The surface this binder covers is a patch of aromatic and charged side chains on neighbouring helices of the target, together with nearby loops and the start of the chain. The target is a forkhead box transcription factor from Bacillales, possibly a single domain of it.

Target sequence: MRLDLVRKIEFAIKSHGGKATLKEIYDYVEKSFYQLGLDDYKDWKSQVRKHIHMHSSDCDIYRGERDLFYSVEGKGKGIWGLRQSNT

The starting minibinder, of 87 residues: SLAGFPPLAQFEFYFFHFGMAFMADPNLTPEQRRLFRRLEDELDKAGEDFRELLRLVREFAAQVKNISPKARRLLEETIAFLERVVQ

Co-folded model of the target and the binder:
Amino acid sequence: MRLDLVRKIEFAIKSHGGKATLKEIYDYVEKSFYQLGLDDYKDWKSQVRKHIHMHSSDCDIYRGERDLFYSVEGKGKGIWGLRQSNT
Amino acid sequence: SLAGFPPLAQFEFYFFHFGMAFMADPNLTPEQRRLFRRLEDELDKAGEDFRELLRLVREFAAQVKNISPKARRLLEETIAFLERVVQ
């Protein structure tokens, strides 16, 4: 069973009590690479940030995707929370 | 708690955490890796058929031997969750 990156980010935040730093999210996602070769994600941290922002209505690039994440204490702090009941 | 996630996402959370523990074992054999990869493919085919998911995970548990205590606990938690869903 292969999880997409957005689901892994959701689980990373959930595993940290509903709020996680970018570092905590990166460390969690890196453990998931048993599902994928490293060559499939050469710039994977950038993809993590992109998908977080695309799924957060607080962010400029949000265009109506599922609203899954929120910025804890404002953008630029590197802390992300999980919105309730989104899947 | 996994409240707010649908049952398939809750299964994904349990199985993903099992998978990370199982695949991180330094004593993992090529046979064990092959069995796990086959299970991943079969789970993808089963989709939201929770009775089939349970059958597949139980079959894997009967085939695999000598897994770490941590991986064993996570596998048992995954099975227990599926049993609660299908009862």

All structures and outcomes here come from a model that predicts and rates the interface, and none has been confirmed by experiment. Each variant is compared with the parent sequence, the best design so far, and a change is carried forward only where stated.

## Glutamate 12 to aspartate

Binder Glu12, in the first helix, forms a salt bridge with target Arg7 and lies against target Met1, Leu3 and Phe11. Can a shorter acid do the same job?

The variant ranks far lower, and the model cannot place it with confidence. Aspartate keeps the charge but probably lacks the reach.

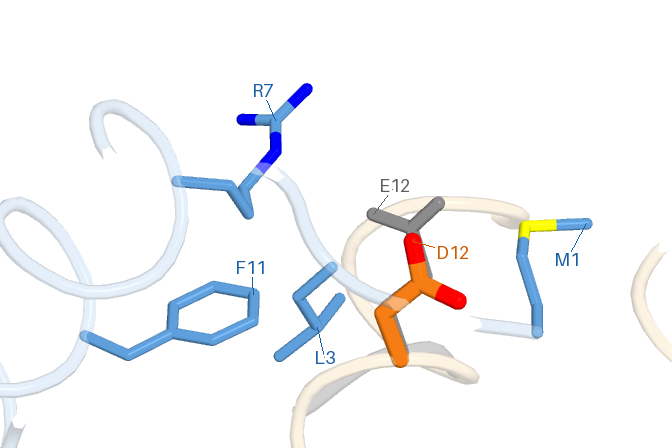
Glutamate 12 (old side chain, gray) to aspartate (new, orange), with target Met1, Leu3, Arg7 and Phe11 in blue. Throughout, dashed lines are the polar contacts of just the one model drawn; some don't hold up in repeat predictions, and the text doesn't count them.

## Phenylalanine 5 to leucine

Phe5, in the binder's opening loop, rests on target Phe11 and Lys14. What happens with leucine here?

The change is predicted to be harmful. Leu5 touches target Lys14 but not Phe11, suggesting that the larger ring is needed to span both.

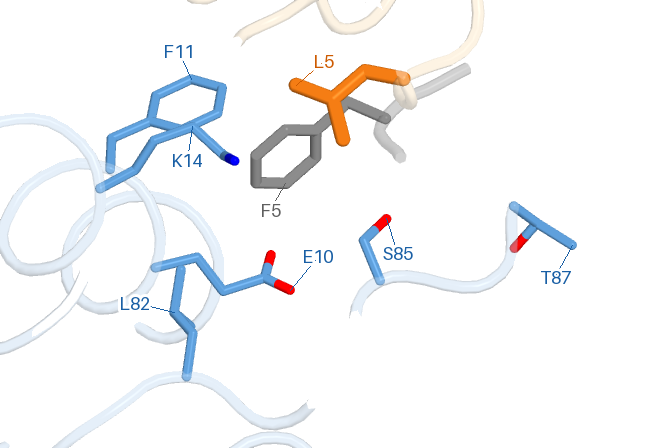
Phenylalanine 5 to leucine, near target Phe11 and Lys14.

## Phenylalanine 36 to histidine

Binder Phe36, in the second helix, leans on target Tyr34. Does a more polar ring matter?

It is predicted to be harmless, though no gain. His36 still meets Tyr34, which may be all this position requires. Elsewhere, binder Glu40 gains a hydrogen bond to target Gln35, while binder Arg37 loses its bond to the Tyr34 backbone.

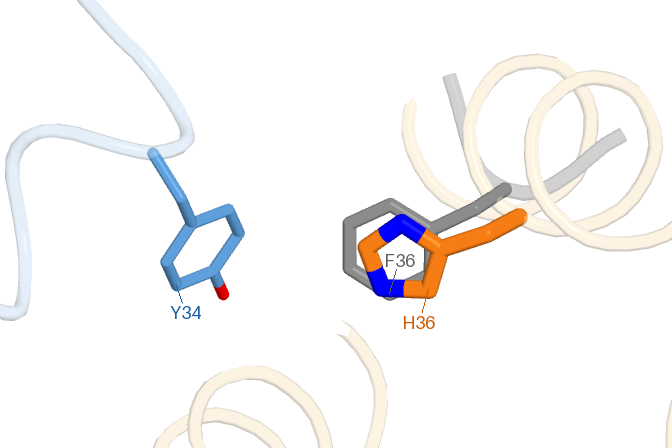
Phenylalanine 36 to histidine, beside target Tyr34.

## Histidine 17 to tyrosine

Binder His17, in the first helix, sits against target Tyr28 and hydrogen-bonds to it. How does tyrosine, also able to do both, compare?

The result is a large predicted loss, with no reliable placement of the binder. The longer side chain may not fit where histidine does.

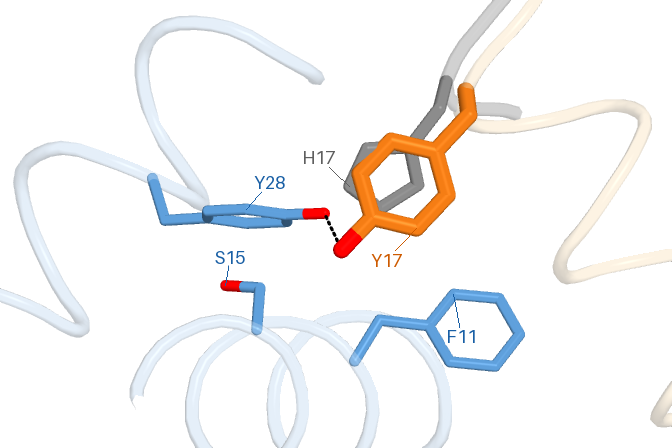
Histidine 17 to tyrosine, with target Phe11, Ser15 and Tyr28.

## Phenylalanine 16 to asparagine

From the binder's first helix, Phe16 contacts target Leu3, Lys8, Tyr28, Ser32, Tyr34 and Gln35. What follows when a small amide replaces it?

This variant is a better predicted binder and becomes the parent sequence. Asn16 keeps the Leu3 contact and hydrogen-bonds to Tyr28, so this partly polar site may prefer a polar partner. Binder Leu8, Met20 and Glu40 gain contacts with target Met1, Ser32 and Arg2 respectively, although binder Arg37 and Glu40 lose hydrogen bonds to the target backbone.

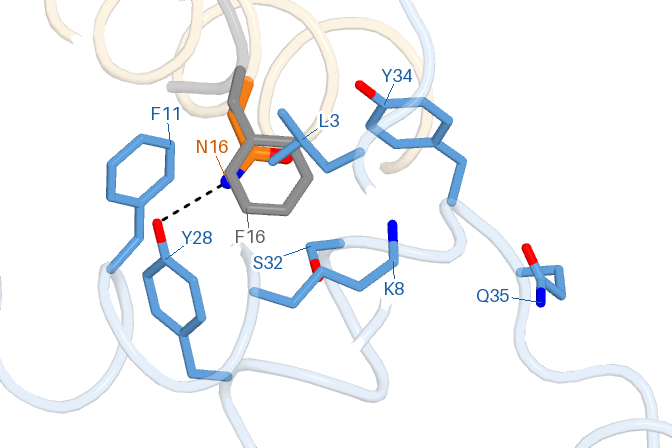
Phenylalanine 16 to asparagine, among target Leu3, Tyr28, Ser32 and Tyr34.

## Histidine 17 to tyrosine, beside Asn16

Binder His17 still touches and hydrogen-bonds to target Tyr28. How does tyrosine fare now that its neighbour is smaller?

It ranks far lower. The binder shifts, Tyr17 only grazes target Gln35, and binder Ser1 and Leu2 leave target Lys14. Histidine's bond to Tyr28 probably helps set the binder's position.

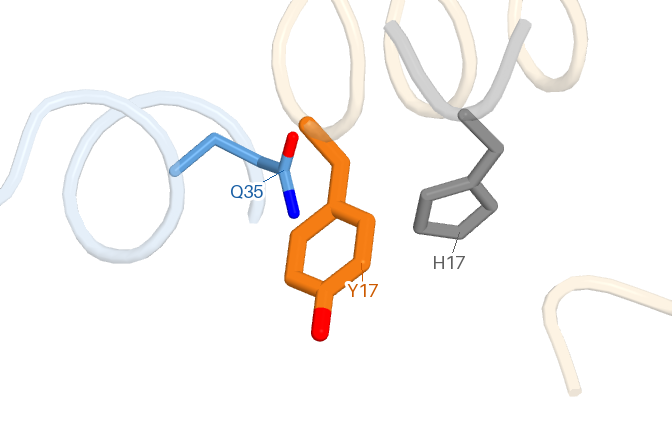
Histidine 17 to tyrosine, with target Gln35 and the old binder laid onto the new pose.

## Phenylalanine 5 to isoleucine

Can isoleucine stand in for binder Phe5 against target Phe11 and Lys14?

By the model, this variant is much less likely to bind, and no dependable arrangement emerges. As with leucine, the missing flat ring is a plausible cause, and branching near the backbone may add to the cost.

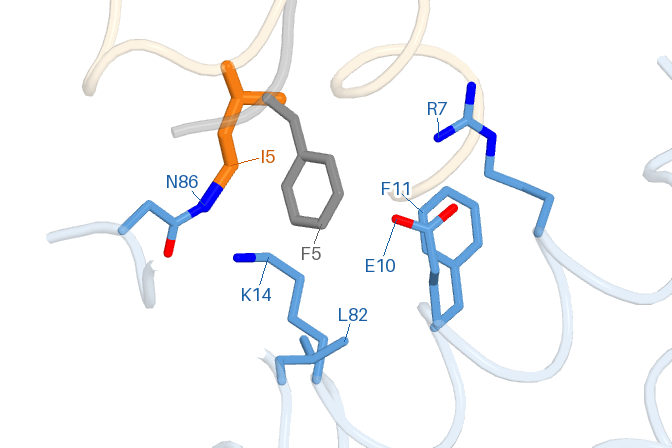
Phenylalanine 5 to isoleucine, near target Glu10, Phe11 and Lys14.

## Phenylalanine 13 to leucine

Binder Phe13, in the first helix, covers target Phe11, Lys14 and Ser15. What does a smaller hydrophobic residue do here?

It makes a poorer predicted binder. Leu13 reaches only target Phe11, and binder Leu2 and Leu8 lose their contacts with target Lys14 and Met1. The breadth of the ring seems to matter.

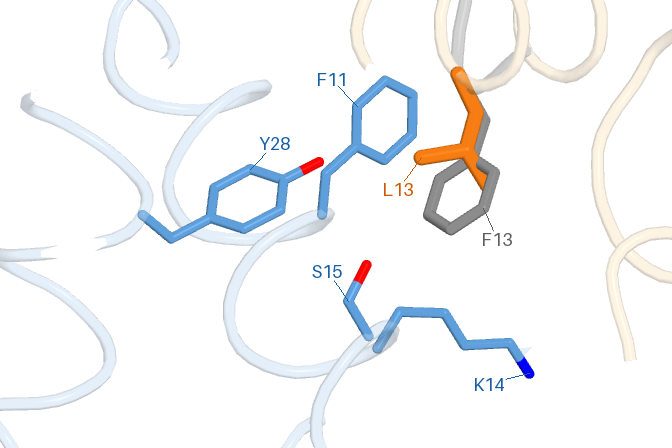
Phenylalanine 13 to leucine, with target Phe11, Lys14 and Ser15.

## Glutamate 12 to histidine

Binder Glu12 pairs with target Arg7 while touching target Met1, Leu3 and Phe11. What if it becomes a largely neutral ring?

The predicted loss is large. His12 keeps the nonpolar contacts but has no salt bridge. Taken with the aspartate variant, this suggests that the site needs both negative charge and length.

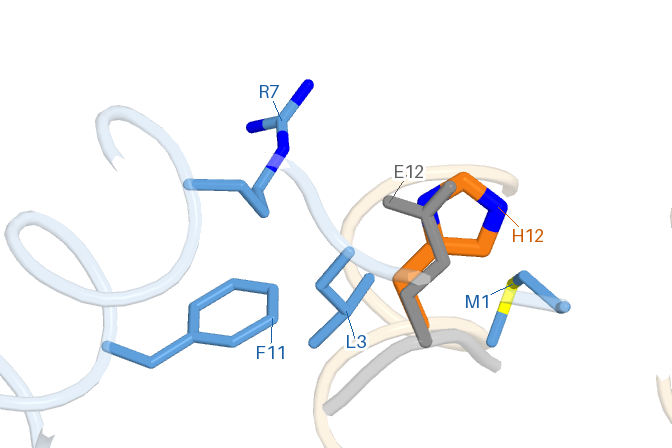
Glutamate 12 to histidine, with target Met1, Leu3, Arg7 and Phe11.

## Leucine 2 to tryptophan

Leu2, in the binder's opening loop, lies along target Lys14. Does a much bigger side chain make a difference?

The ranking is essentially unchanged. Trp2 meets the same lysine, so its extra bulk may go unused. New contacts elsewhere, including binder Phe5 with target Leu82, bring no clear benefit.

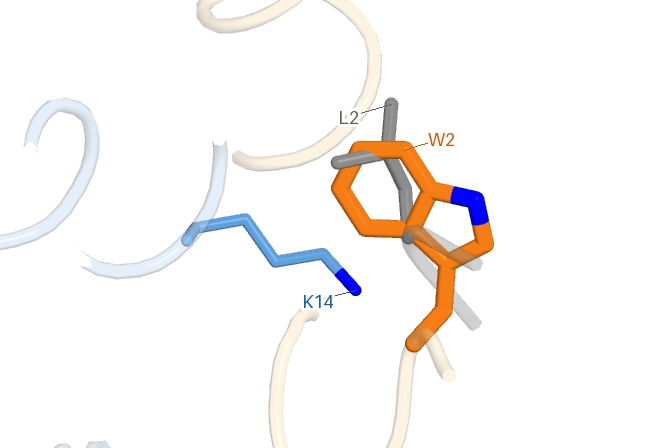
Leucine 2 to tryptophan, beside target Lys14.

## Phenylalanine 36 to tyrosine

Binder Phe36 still rests on target Tyr34. What does adding a hydroxyl do?

The variant ranks lower. Tyr36 makes no lasting contact with the target, although binder Glu40 regains a backbone hydrogen bond with target Met1. Since histidine is tolerated in the earlier parent, added length is a likelier cause than polarity.

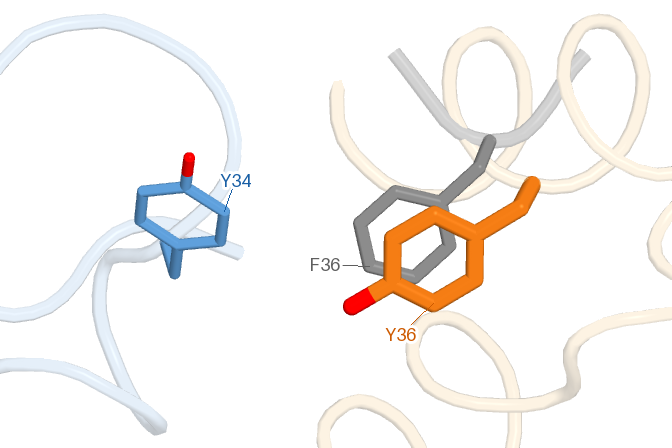
Phenylalanine 36 to tyrosine, beside target Tyr34.

## Arginine 37 to proline

Binder Arg37, in the second helix, sits close to target Arg2, another positive charge. How does proline, uncharged but often awkward in helices, fare?

The change is predicted to be helpful and joins the parent sequence. The Pro37 backbone hydrogen-bonds to Arg2, while binder Asn16 gains a bond to target Tyr34 and binder Glu40 to the Arg2 backbone. Relief of repulsion is the likely reason, though proline may also reshape the helix.

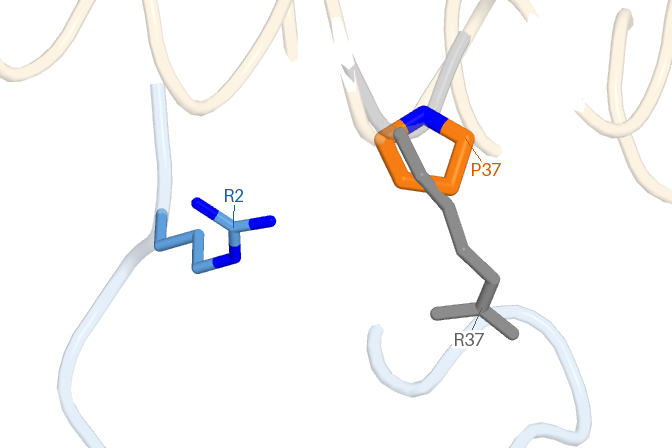
Arginine 37 to proline, beside target Arg2.

## Leucine 43 to glutamate

Further along that helix, binder Leu43 presses on target Met1. What does an acid do here, so near target Arg2?

It is predicted to be very harmful. Glu43 merely brushes Arg2, binder Phe11 and Glu12 lose Met1, and binder Phe5 loses target Phe11. The charge probably disrupts a hydrophobic cradle for the methionine.

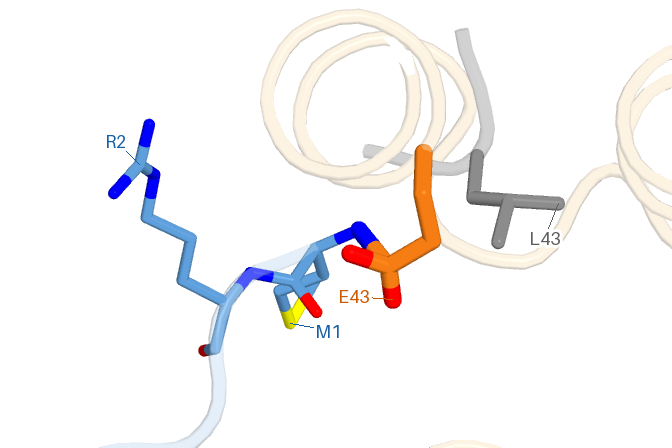
Leucine 43 to glutamate, with target Met1 and Arg2.

## Methionine 20 to isoleucine

Binder Met20, in the first helix, nestles among target Tyr28, Lys31, Ser32 and Tyr34. How does a shorter, branched side chain compare?

It ranks higher and is carried forward. Ile20 touches the same residues, and binder Glu40 gains a hydrogen bond to the backbone of target Met1. The local contacts do not explain the gain, though a stiffer side chain may cost less to hold in place.

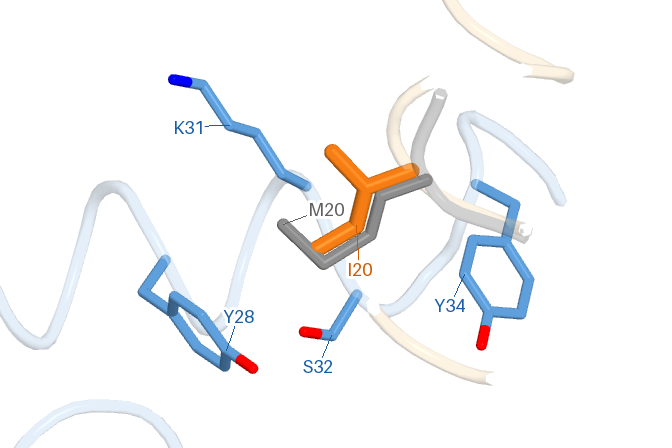
Methionine 20 to isoleucine, among target Tyr28, Lys31, Ser32 and Tyr34.

## Histidine 17 to tyrosine, near Ile20

With Pro37 and Ile20 in the parent sequence, binder His17 retains its contact and hydrogen bond with target Tyr28. What does tyrosine do in this setting?

It gives a predicted loss, milder than before. Tyr17 lies against Tyr28 without the hydrogen bond, again suggesting that histidine's geometry suits this partner.

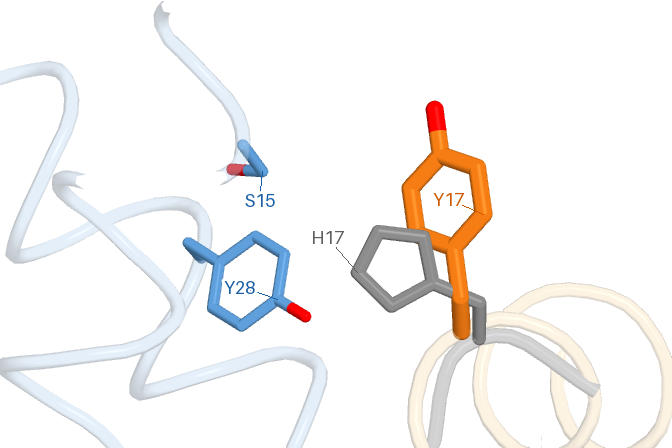
Histidine 17 to tyrosine, with target Ser15 and Tyr28.

## Phenylalanine 13 to asparagine

Binder Phe13 spans target Phe11, Lys14 and Ser15. Does the swap made at position 16 suit this position too?

The model finds this variant less likely to bind. Asn13 touches only target Phe11, binder Phe5 slips off that ring, and binder Ile20 leaves target Tyr28. Like leucine, asparagine is probably too small to cover the patch.

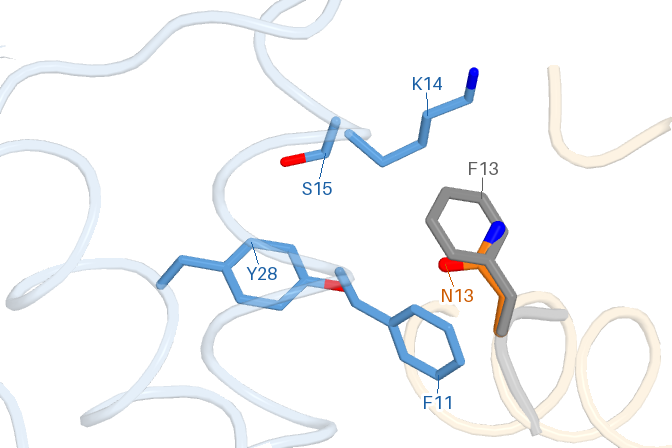
Phenylalanine 13 to asparagine, with target Phe11, Lys14, Ser15 and Tyr28.

## Aspartate 44 to asparagine

Binder Asp44, in the second helix, forms a salt bridge with target Arg2 and hydrogen-bonds to its backbone. What happens without the charge?

The variant ranks about level, and the parent sequence stays. Asn44 keeps the backbone bond, while the salt bridge and binder Glu40's bonds to the target backbone disappear. This bridge appears dispensable, perhaps because other binder acids lie near Arg2.

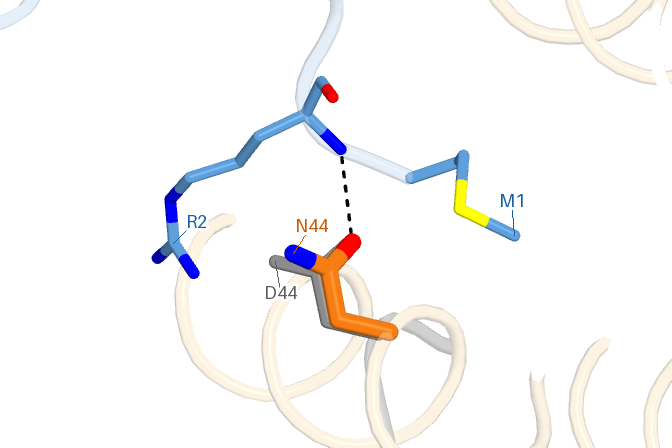
Aspartate 44 to asparagine, with target Met1 and Arg2.

## What the target asks of a binder

The best design combines phenylalanine 16 to asparagine, arginine 37 to proline and methionine 20 to isoleucine. It ranks far higher than the start, and its interface is predicted with confidence.

Its sequence: SLAGFPPLAQFEFYFNHFGIAFMADPNLTPEQRRLFPRLEDELDKAGEDFRELLRLVREFAAQVKNISPKARRLLEETIAFLERVVQ

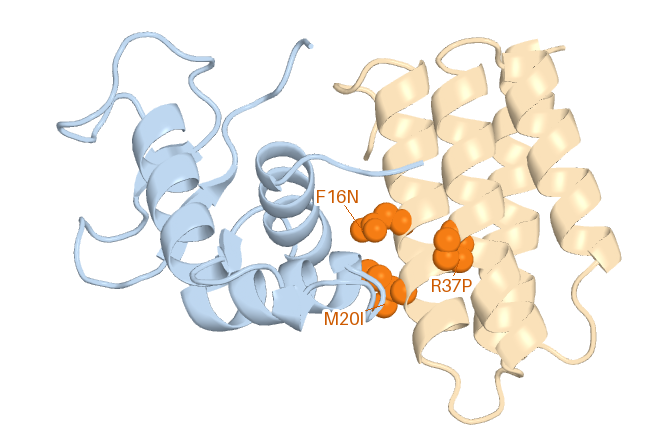
The final complex, with the target pale blue, the binder pale orange and the side chains that differ from the start as orange spheres.

The predictions favor aromatic rings at binder positions 5 and 13 to cover target Phe11 and Lys14, a glutamate at 12 to reach target Arg7, and a hydrophobic residue at 43 against target Met1. Around target Tyr28 and Tyr34, they favor a small hydrogen-bonding amide at binder position 16, histidine at 17, isoleucine at 20, and phenylalanine or histidine at 36. Binder positions 2 and 44 appear more forgiving.

By the same predictions, a binder should avoid a positive charge at position 37 next to target Arg2, an acid at 43, a shorter or neutral residue at 12, smaller non-aromatic side chains at 5 and 13, and tyrosine at 17 or 36.